The binder covered a mostly helical surface of an ArsR family transcription regulator from Lactobacillaceae, where leucine, isoleucine and phenylalanine side chains lay among polar ones. It was a 73-residue minibinder with three helices. All structures and outcomes here were computed, and none was measured at the bench.

Target sequence: MANFQQSETALIESATLINIFAEKIRRQIIIALGNSDNGLNVTDITALVNISRPAVSHHLRLMREAGVIDMRSNGVEHIYFLTLTAPLQQLQATFATLTADNAPLSQS

Starting binder: SEEEERDKFTLRLLREVRDFAKNMLKIFAQVDKPPYAKVFKDNKDIVKKLTKAPKEILPIFERLIERLEKKLA

Modelled complex:
């Protein structure tokens, strides 16, 4: 019996992060935020990614819920910035599990 | 059959791992180049590990996927 139980668990735990990185628009937002010195508001991000403001807001909610970005208040607006260390550490742990769980398959 | 359904589940999982590995390699192959250089500047050690493991695993998973696709064809 193949030992996929821990691999499935690891993928489920990382599914949100996998989906965040899989979408082209969200990768563009990550690039925009990473190249900003002080973060960006929704207006700034919308100008850079050529989709509607409601669509940008939707992506930002998903990314914040996944821990890839966070925000701070500046008066009435929100300034978004990257918080990549924890998500990248989680992805590293997922790959470690995938490698360990499938080591017999690697010995072809 | 039960074997066929198990093979279909295994194939789905292998494809998810392969697609995940390809996406990580695509993003992290350019960790030292614009536009990603500033994105990952504080996490380069983690990213280097993330590019190494998928390179080692990806050809193995592609081979296993091909075998199961032929078996189920």
């Amino acid at each position: 019996m193949a030992n996929f139980q821990q691999s499935e668990t690891a993928l489920i735990e990382s599914a949100t992060l996998i989906n965040i990185f899989a979408e082209k628009i969200r990768r563009q937002i990550i690039i925009a935020l990473g190249n900003s010195d002080n973060g960006l508001n929704v207006t700034d991000i919308t100008a850079l990614v050529n989709i509607s403001r409601p669509a940008v807001s939707h992506h930002l909610r998903l990314m914040r819920e996944a821990g890839v970005i966070d925000m701070r208040s500046n008066g009435v607006e929100h300034i978004y910035f990257l918080t990549l260390t924890a998500p990248l550490q989680q992805l590293q742990a997922t790959f470690a599990t995938l490698t360990a769980d499938n080591a017999p398959l690697s010995q072809s | 059959s039960e074997e066929e359904e198990r093979d279909k589940f295994t194939l789905r999982l292998l494809r998810e791992v392969r697609d995940f590995a390809k996406n990580m390699l695509k993003i992290f192959a350019q960790v030292d180049k614009p536009p990603y250089a500033k994105v990952f500047k504080d996490n380069k050690d983690i990213v280097k590990k993330l590019t190494k493991a998928p390179k080692e695993i990806l050809p193995i998973f592609e081979r296993l996927i091909e075998r199961l696709e032929k078996k189920l064809a």

Variant L13V+F40Y behaved in the prediction as a severely compromised binder compared with the start. Binder L13, in helix 1, had rested against target F4, and binder F40, in helix 2, against target L84 and L88. Valine shortened one side chain, and tyrosine may have pushed a hydroxyl between leucines. The variant could not be placed reliably on the target, however, and neither swap could be blamed alone. The start remained the working design.

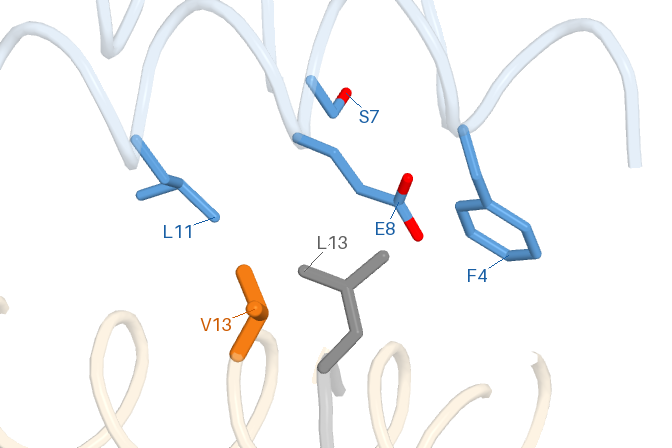
Binder swap L13V, with the old side chain in gray, the new one in orange, and target F4, S7, E8 and L11 in blue. In every panel, a dashed line is a polar contact in that particular model; the text counts only contacts that most of the models share.

Bottom line on V17H: improved predicted binding. In helix 1, valine had touched target L98, whereas histidine lay against target L11, A15 and I18 and hydrogen-bonded to S14. Its greater reach probably suited this target helix. The whole binder shifted: its R6 formed a salt bridge with target E8, L13 moved from target F4 to I12, and L14 met target L11, while binder I27 and F28 drew away from target F21 and L88, respectively. This became the working design.

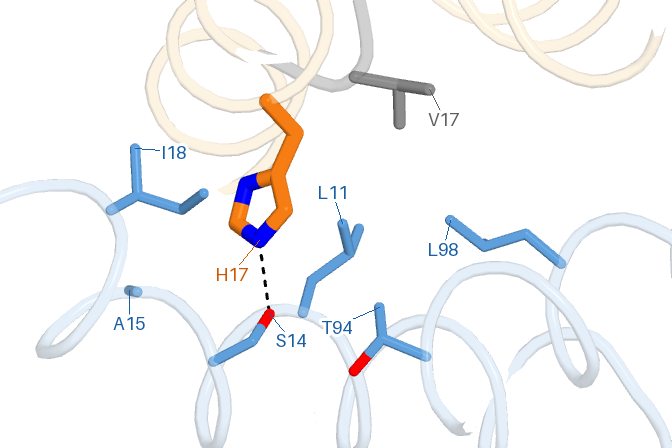
Binder swap V17H among target L11, S14, A15, I18 and L98.

The model suggested that L64V left affinity for the target about where it was. In the working design this helix 3 leucine leaned on target F4, and valine did the same. A smaller hydrophobic side chain apparently sufficed for that contact. The swap was not kept.

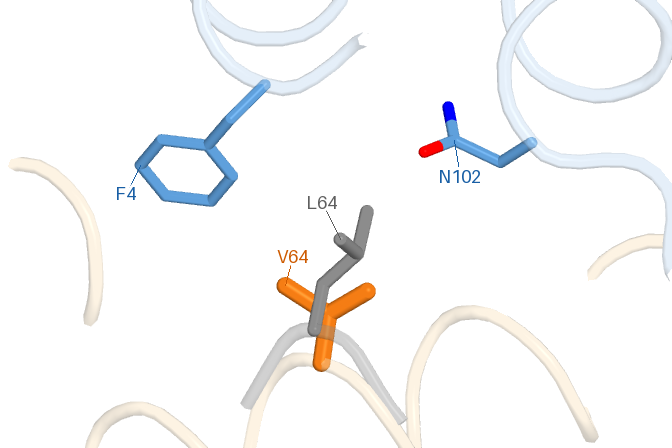
Binder swap L64V with target F4 and N102.

E16W on the target: a probable wash, as modelled. The helix 1 glutamate had only grazed target I18 and N19. Tryptophan settled against both, and binder M24 picked up target F21. The added contact brought no clear benefit, for reasons the structure did not reveal, and E16 stayed.

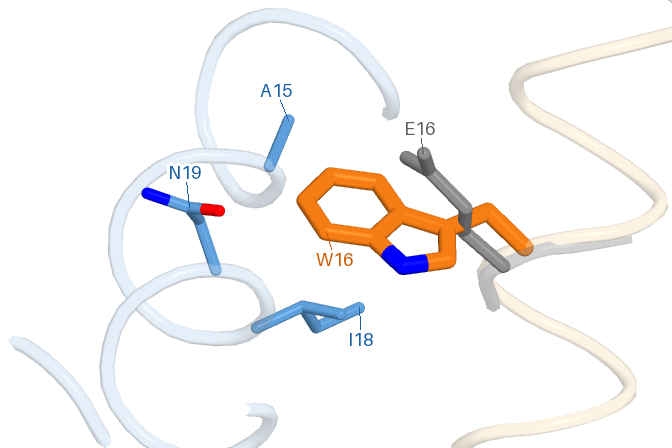
Binder swap E16W beside target A15, I18 and N19.

With H17M, the binder was expected to hold the target much as before. Methionine kept target L11 and I18 and reached F95, but gave up A15 and the hydrogen bond to S14. Binder F61 also lost touch with target F95. New hydrophobic contact from the long, flexible side chain may have offset these losses. The working design retained histidine.

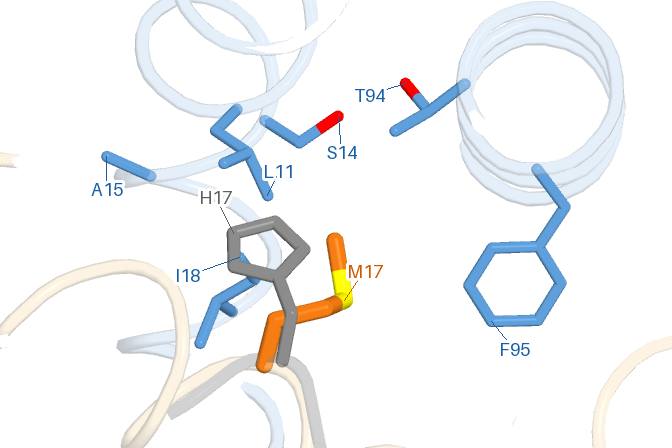
Binder swap H17M with target L11, S14, A15, I18 and F95.

According to the prediction, L13Q+N23M made the binder better at holding the target. Both positions lay in helix 1. Leucine had touched target L11 and I12, and glutamine kept only L11. Asparagine had lacked a consistent partner, whereas methionine reached target F21 and R27. Elsewhere, binder A21 gained target F95, while binder H17 lost target A15 and binder L50 lost target L91. Methionine suits an aromatic ring and the hydrocarbon stem of an arginine, which offered a plausible explanation, but neither swap was tried alone. Both were carried forward.

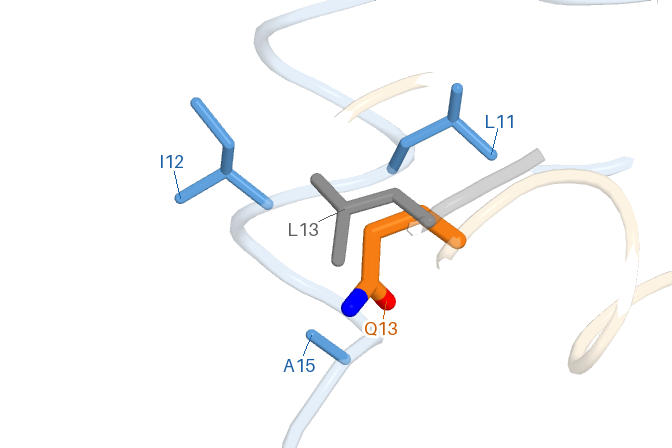
Binder swap L13Q near target L11, I12 and A15.

Variant V39E+R67L was predicted to behave as a much weaker binder. Binder V39, in helix 2, had been in loose contact with target I30, I31, G34, N35, L82 and L84, and binder R67, in helix 3, had brushed target S106 and Q107. No trustworthy bound arrangement emerged for the variant. Burying a glutamate in such hydrophobic surroundings could have been costly, although a contribution from R67L could not be excluded. The pair was dropped.

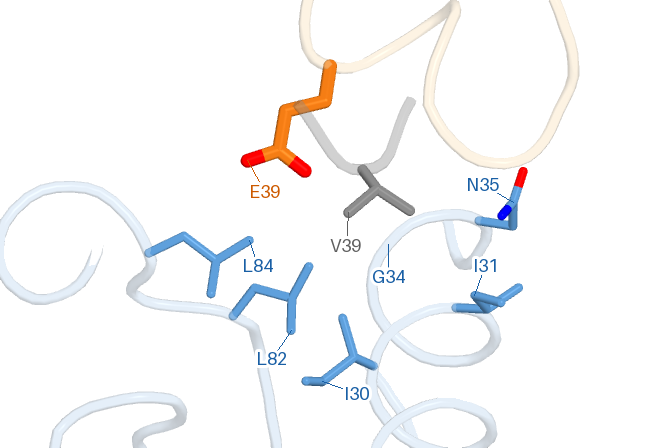
Binder swap V39E, laid onto the earlier design's pose, with target I30, I31, N35, L82 and L84.

The bottom line on H17M, now in the design carrying Q13 and M23, was poorer predicted binding. Methionine preserved the contacts with target L11 and I18 and added T94, F95 and L98, but it again removed the hydrogen bond to S14, and binder A21 parted from target F95. Since the same swap had been neutral earlier, the trade of a hydrogen bond for hydrophobic contact seemed to depend on the rest of the binder. H17 was retained.

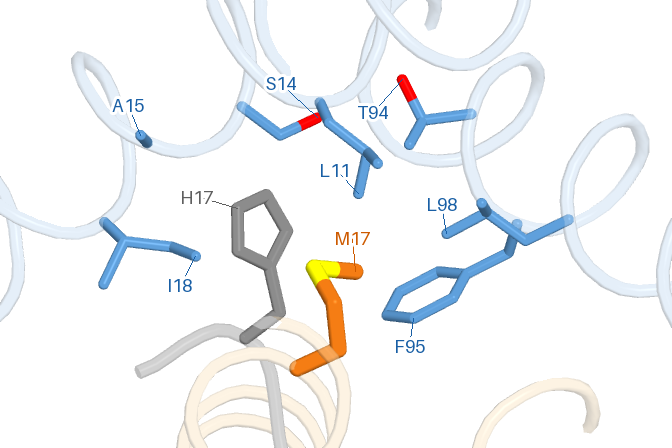
Binder swap H17M among target L11, S14, I18, T94, F95 and L98.

The model indicated that L50Q left affinity essentially unchanged. The helix 3 leucine had sat against target Q92 and F95. Glutamine kept Q92, let go of F95 and hydrogen-bonded to the backbone of target L88, while binder R63 lost its hydrogen bond to the backbone of target N102. Gains and losses may have roughly cancelled, and leucine stayed.

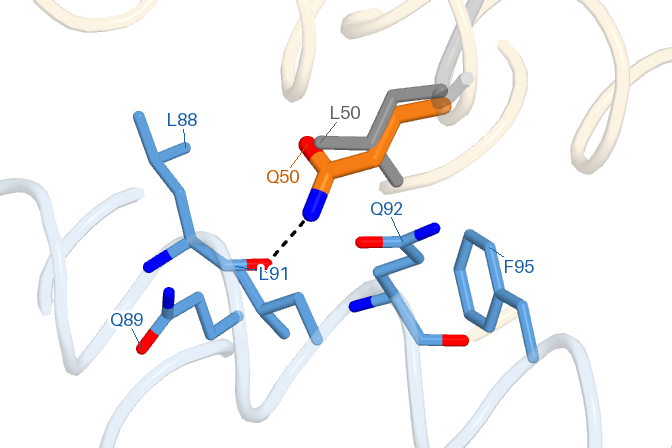
Binder swap L50Q with target L88, L91, Q92 and F95.

P54M on the target: a large predicted improvement. In the working design, this helix 3 proline had made no lasting contact with the target, whereas methionine lay against target F95. Binder R6, I46 and L50 also gained packing against target E8, Q92 and L91, respectively, although binder A21 lost F95. A flexible, sulfur-containing side chain fits well against an aromatic ring, and removing proline may also have relaxed the helix. No other replacement was tried here to separate those explanations. M54 joined the working design.

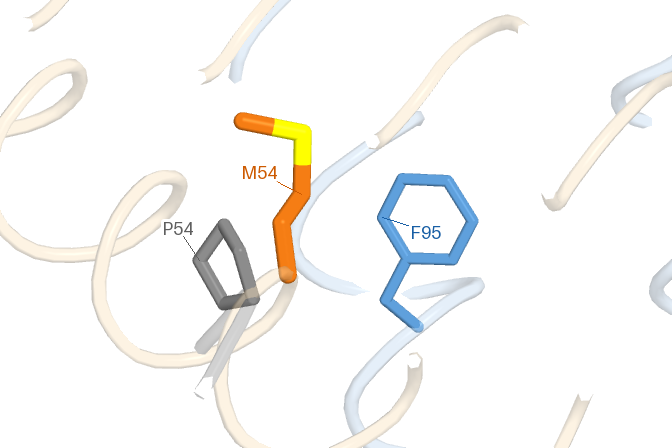
Binder swap P54M beside target F95.

With L50F, the modelled binder gripped the target about as well as before. Phenylalanine maintained the leucine's contacts with target L91, Q92 and F95 and extended to L88. There seemed to be room for a ring but little reward for it. Together with the glutamine result, this suggested a tolerant position, and L50 was left in place.

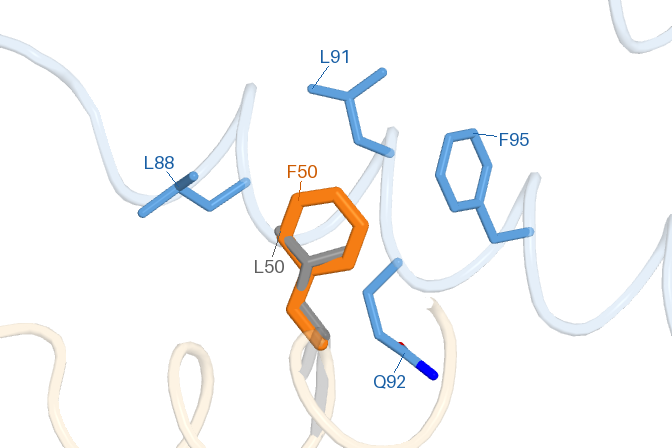
Binder swap L50F among target L88, L91, Q92 and F95.

By the prediction, T10D made the binder no better or worse at holding the target. The helix 1 threonine had hydrogen-bonded to target E8. Aspartate instead lay against target F4 and E8, bringing like charges close together. The new packing, or solvent around the charges, may have softened the expected repulsion. The swap was set aside.

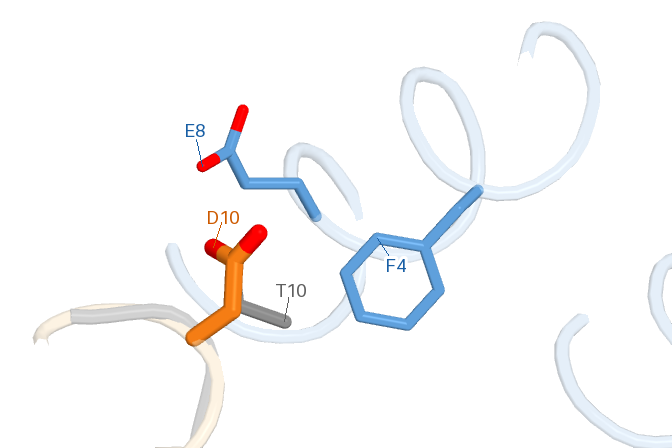
Binder swap T10D with target F4 and E8.

Variant T10I+N43T behaved in the model as a binder equivalent to the working design. Isoleucine exchanged the hydrogen bond to target E8 for packing against F4 and E8, and binder R6 lost its packing against that glutamate. In the loop between binder helices 2 and 3, threonine stayed against target T85 and L88 but lacked the asparagine's hydrogen bond to T85. Neither bond looked indispensable, though opposing effects of the swaps could have masked each other. Neither swap was adopted.

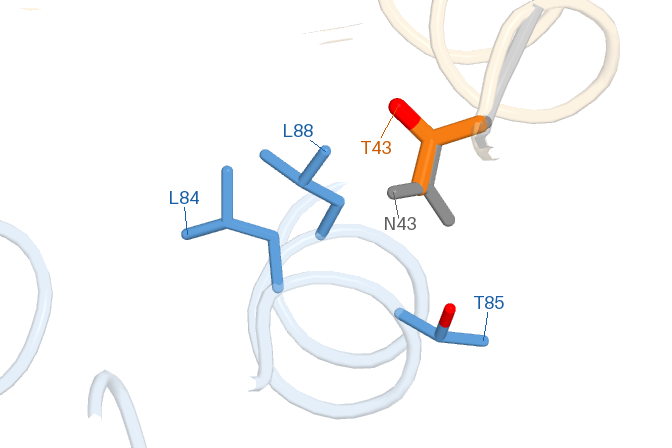
Binder swap N43T near target L84, T85 and L88.

Bottom line on K38E: predicted binding was largely unaffected. Lysine and glutamate at this helix 2 position both rested on target N35, and in the variant binder R67 also reached target F4. The indifference to charge reversal was consistent with a contact to an uncharged partner that relied little on electrostatics. K38 remained.

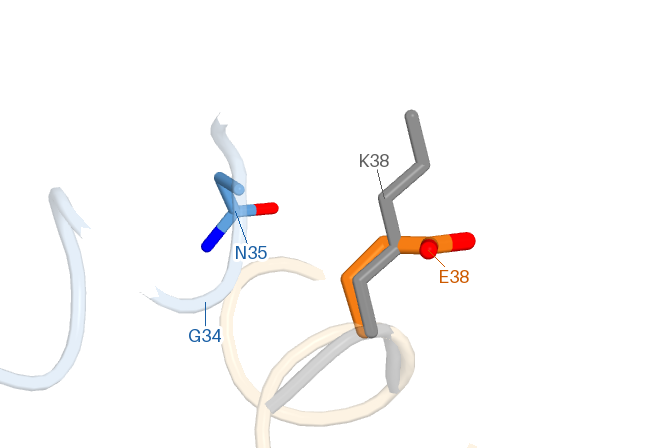
Binder swap K38E beside target G34 and N35.

The model suggested that F28D left affinity for the target lower than before. The helix 1 phenylalanine had only skimmed target L88, and aspartate found no stable partner. The effects appeared elsewhere: binder F40 lost target L84, I46 lost target Q92 and I60 lost target T99, although binder A53 gained target F95. The ring may have braced the binder's helices from within, a job for which a short, charged side chain is poorly suited. The working design kept F28.

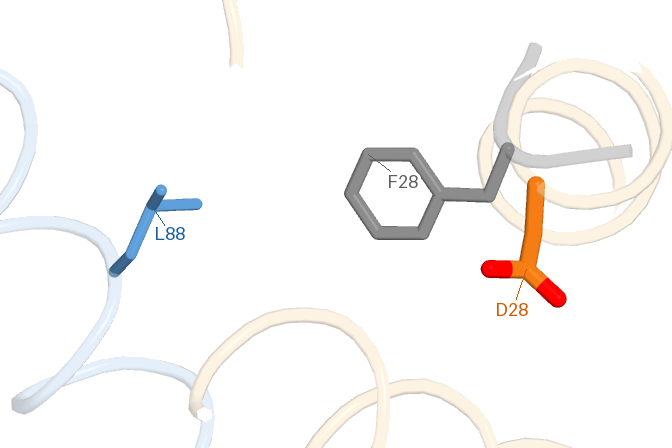
Binder swap F28D with target L88.

L64Y on the target: probably a wash, going by the model. Leucine had by now been touching target F4 and L105. Tyrosine kept F4 and exchanged L105 for N102, with which it also formed a hydrogen bond. As with valine earlier, this part of helix 3 appeared undemanding about side-chain size, and the swap was not taken up.

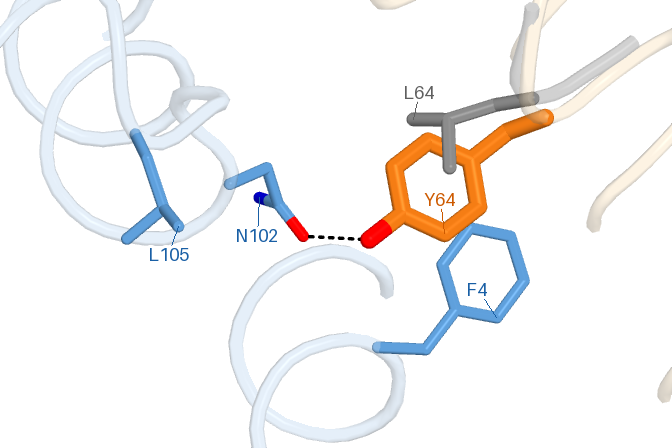
Binder swap L64Y with target F4, N102 and L105.

The best design overall carried L13Q+V17H+N23M+P54M. It was predicted to bind far better than the start, and its interface was modelled with confidence.

Final binder: SEEEERDKFTLRQLREHRDFAKMMLKIFAQVDKPPYAKVFKDNKDIVKKLTKAMKEILPIFERLIERLEKKLA

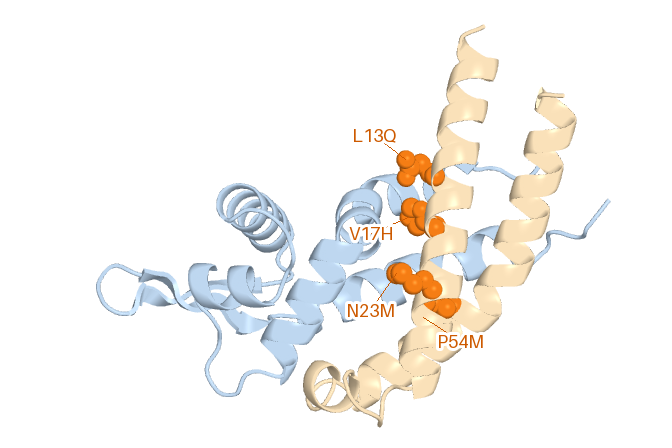
The whole final complex, with the target in pale blue, the binder in pale orange, and the side chains from L13Q+V17H+N23M+P54M as orange spheres.

The predictions favored a binder that reached the target's aromatic residues with long hydrophobic side chains. Target F95 was the hub, surrounded by binder H17, F20, L50, M54, I57 and F61, and methionine at 54 gave the largest gain from a single swap. At binder position 17 they favored histidine, which lay against target L11 and I18 and hydrogen-bonded to S14 and the L11 backbone. Methionine matched it in one background only. Binder M23, against target F21 and R27, was favored in combination with Q13. Binder P35 and Y36 on target I31, and F40 on target L84 and L88, extended the hydrophobic interface, though none was varied alone.

Binder positions 10, 16, 38, 50 and 64 accepted the replacements tried, as did 43 within a pair, and extra bulk at 16, 50 or 64 earned no clear predicted gain. The predictions argued against aspartate at 28, where phenylalanine was preferred despite scant target contact, and strongly against the pairs L13V+F40Y and V39E+R67L. The cautious reading was to keep binder F28, V39 and F40 hydrophobic, with no added charge or hydroxyl near the target patch formed by I30, L84 and L88.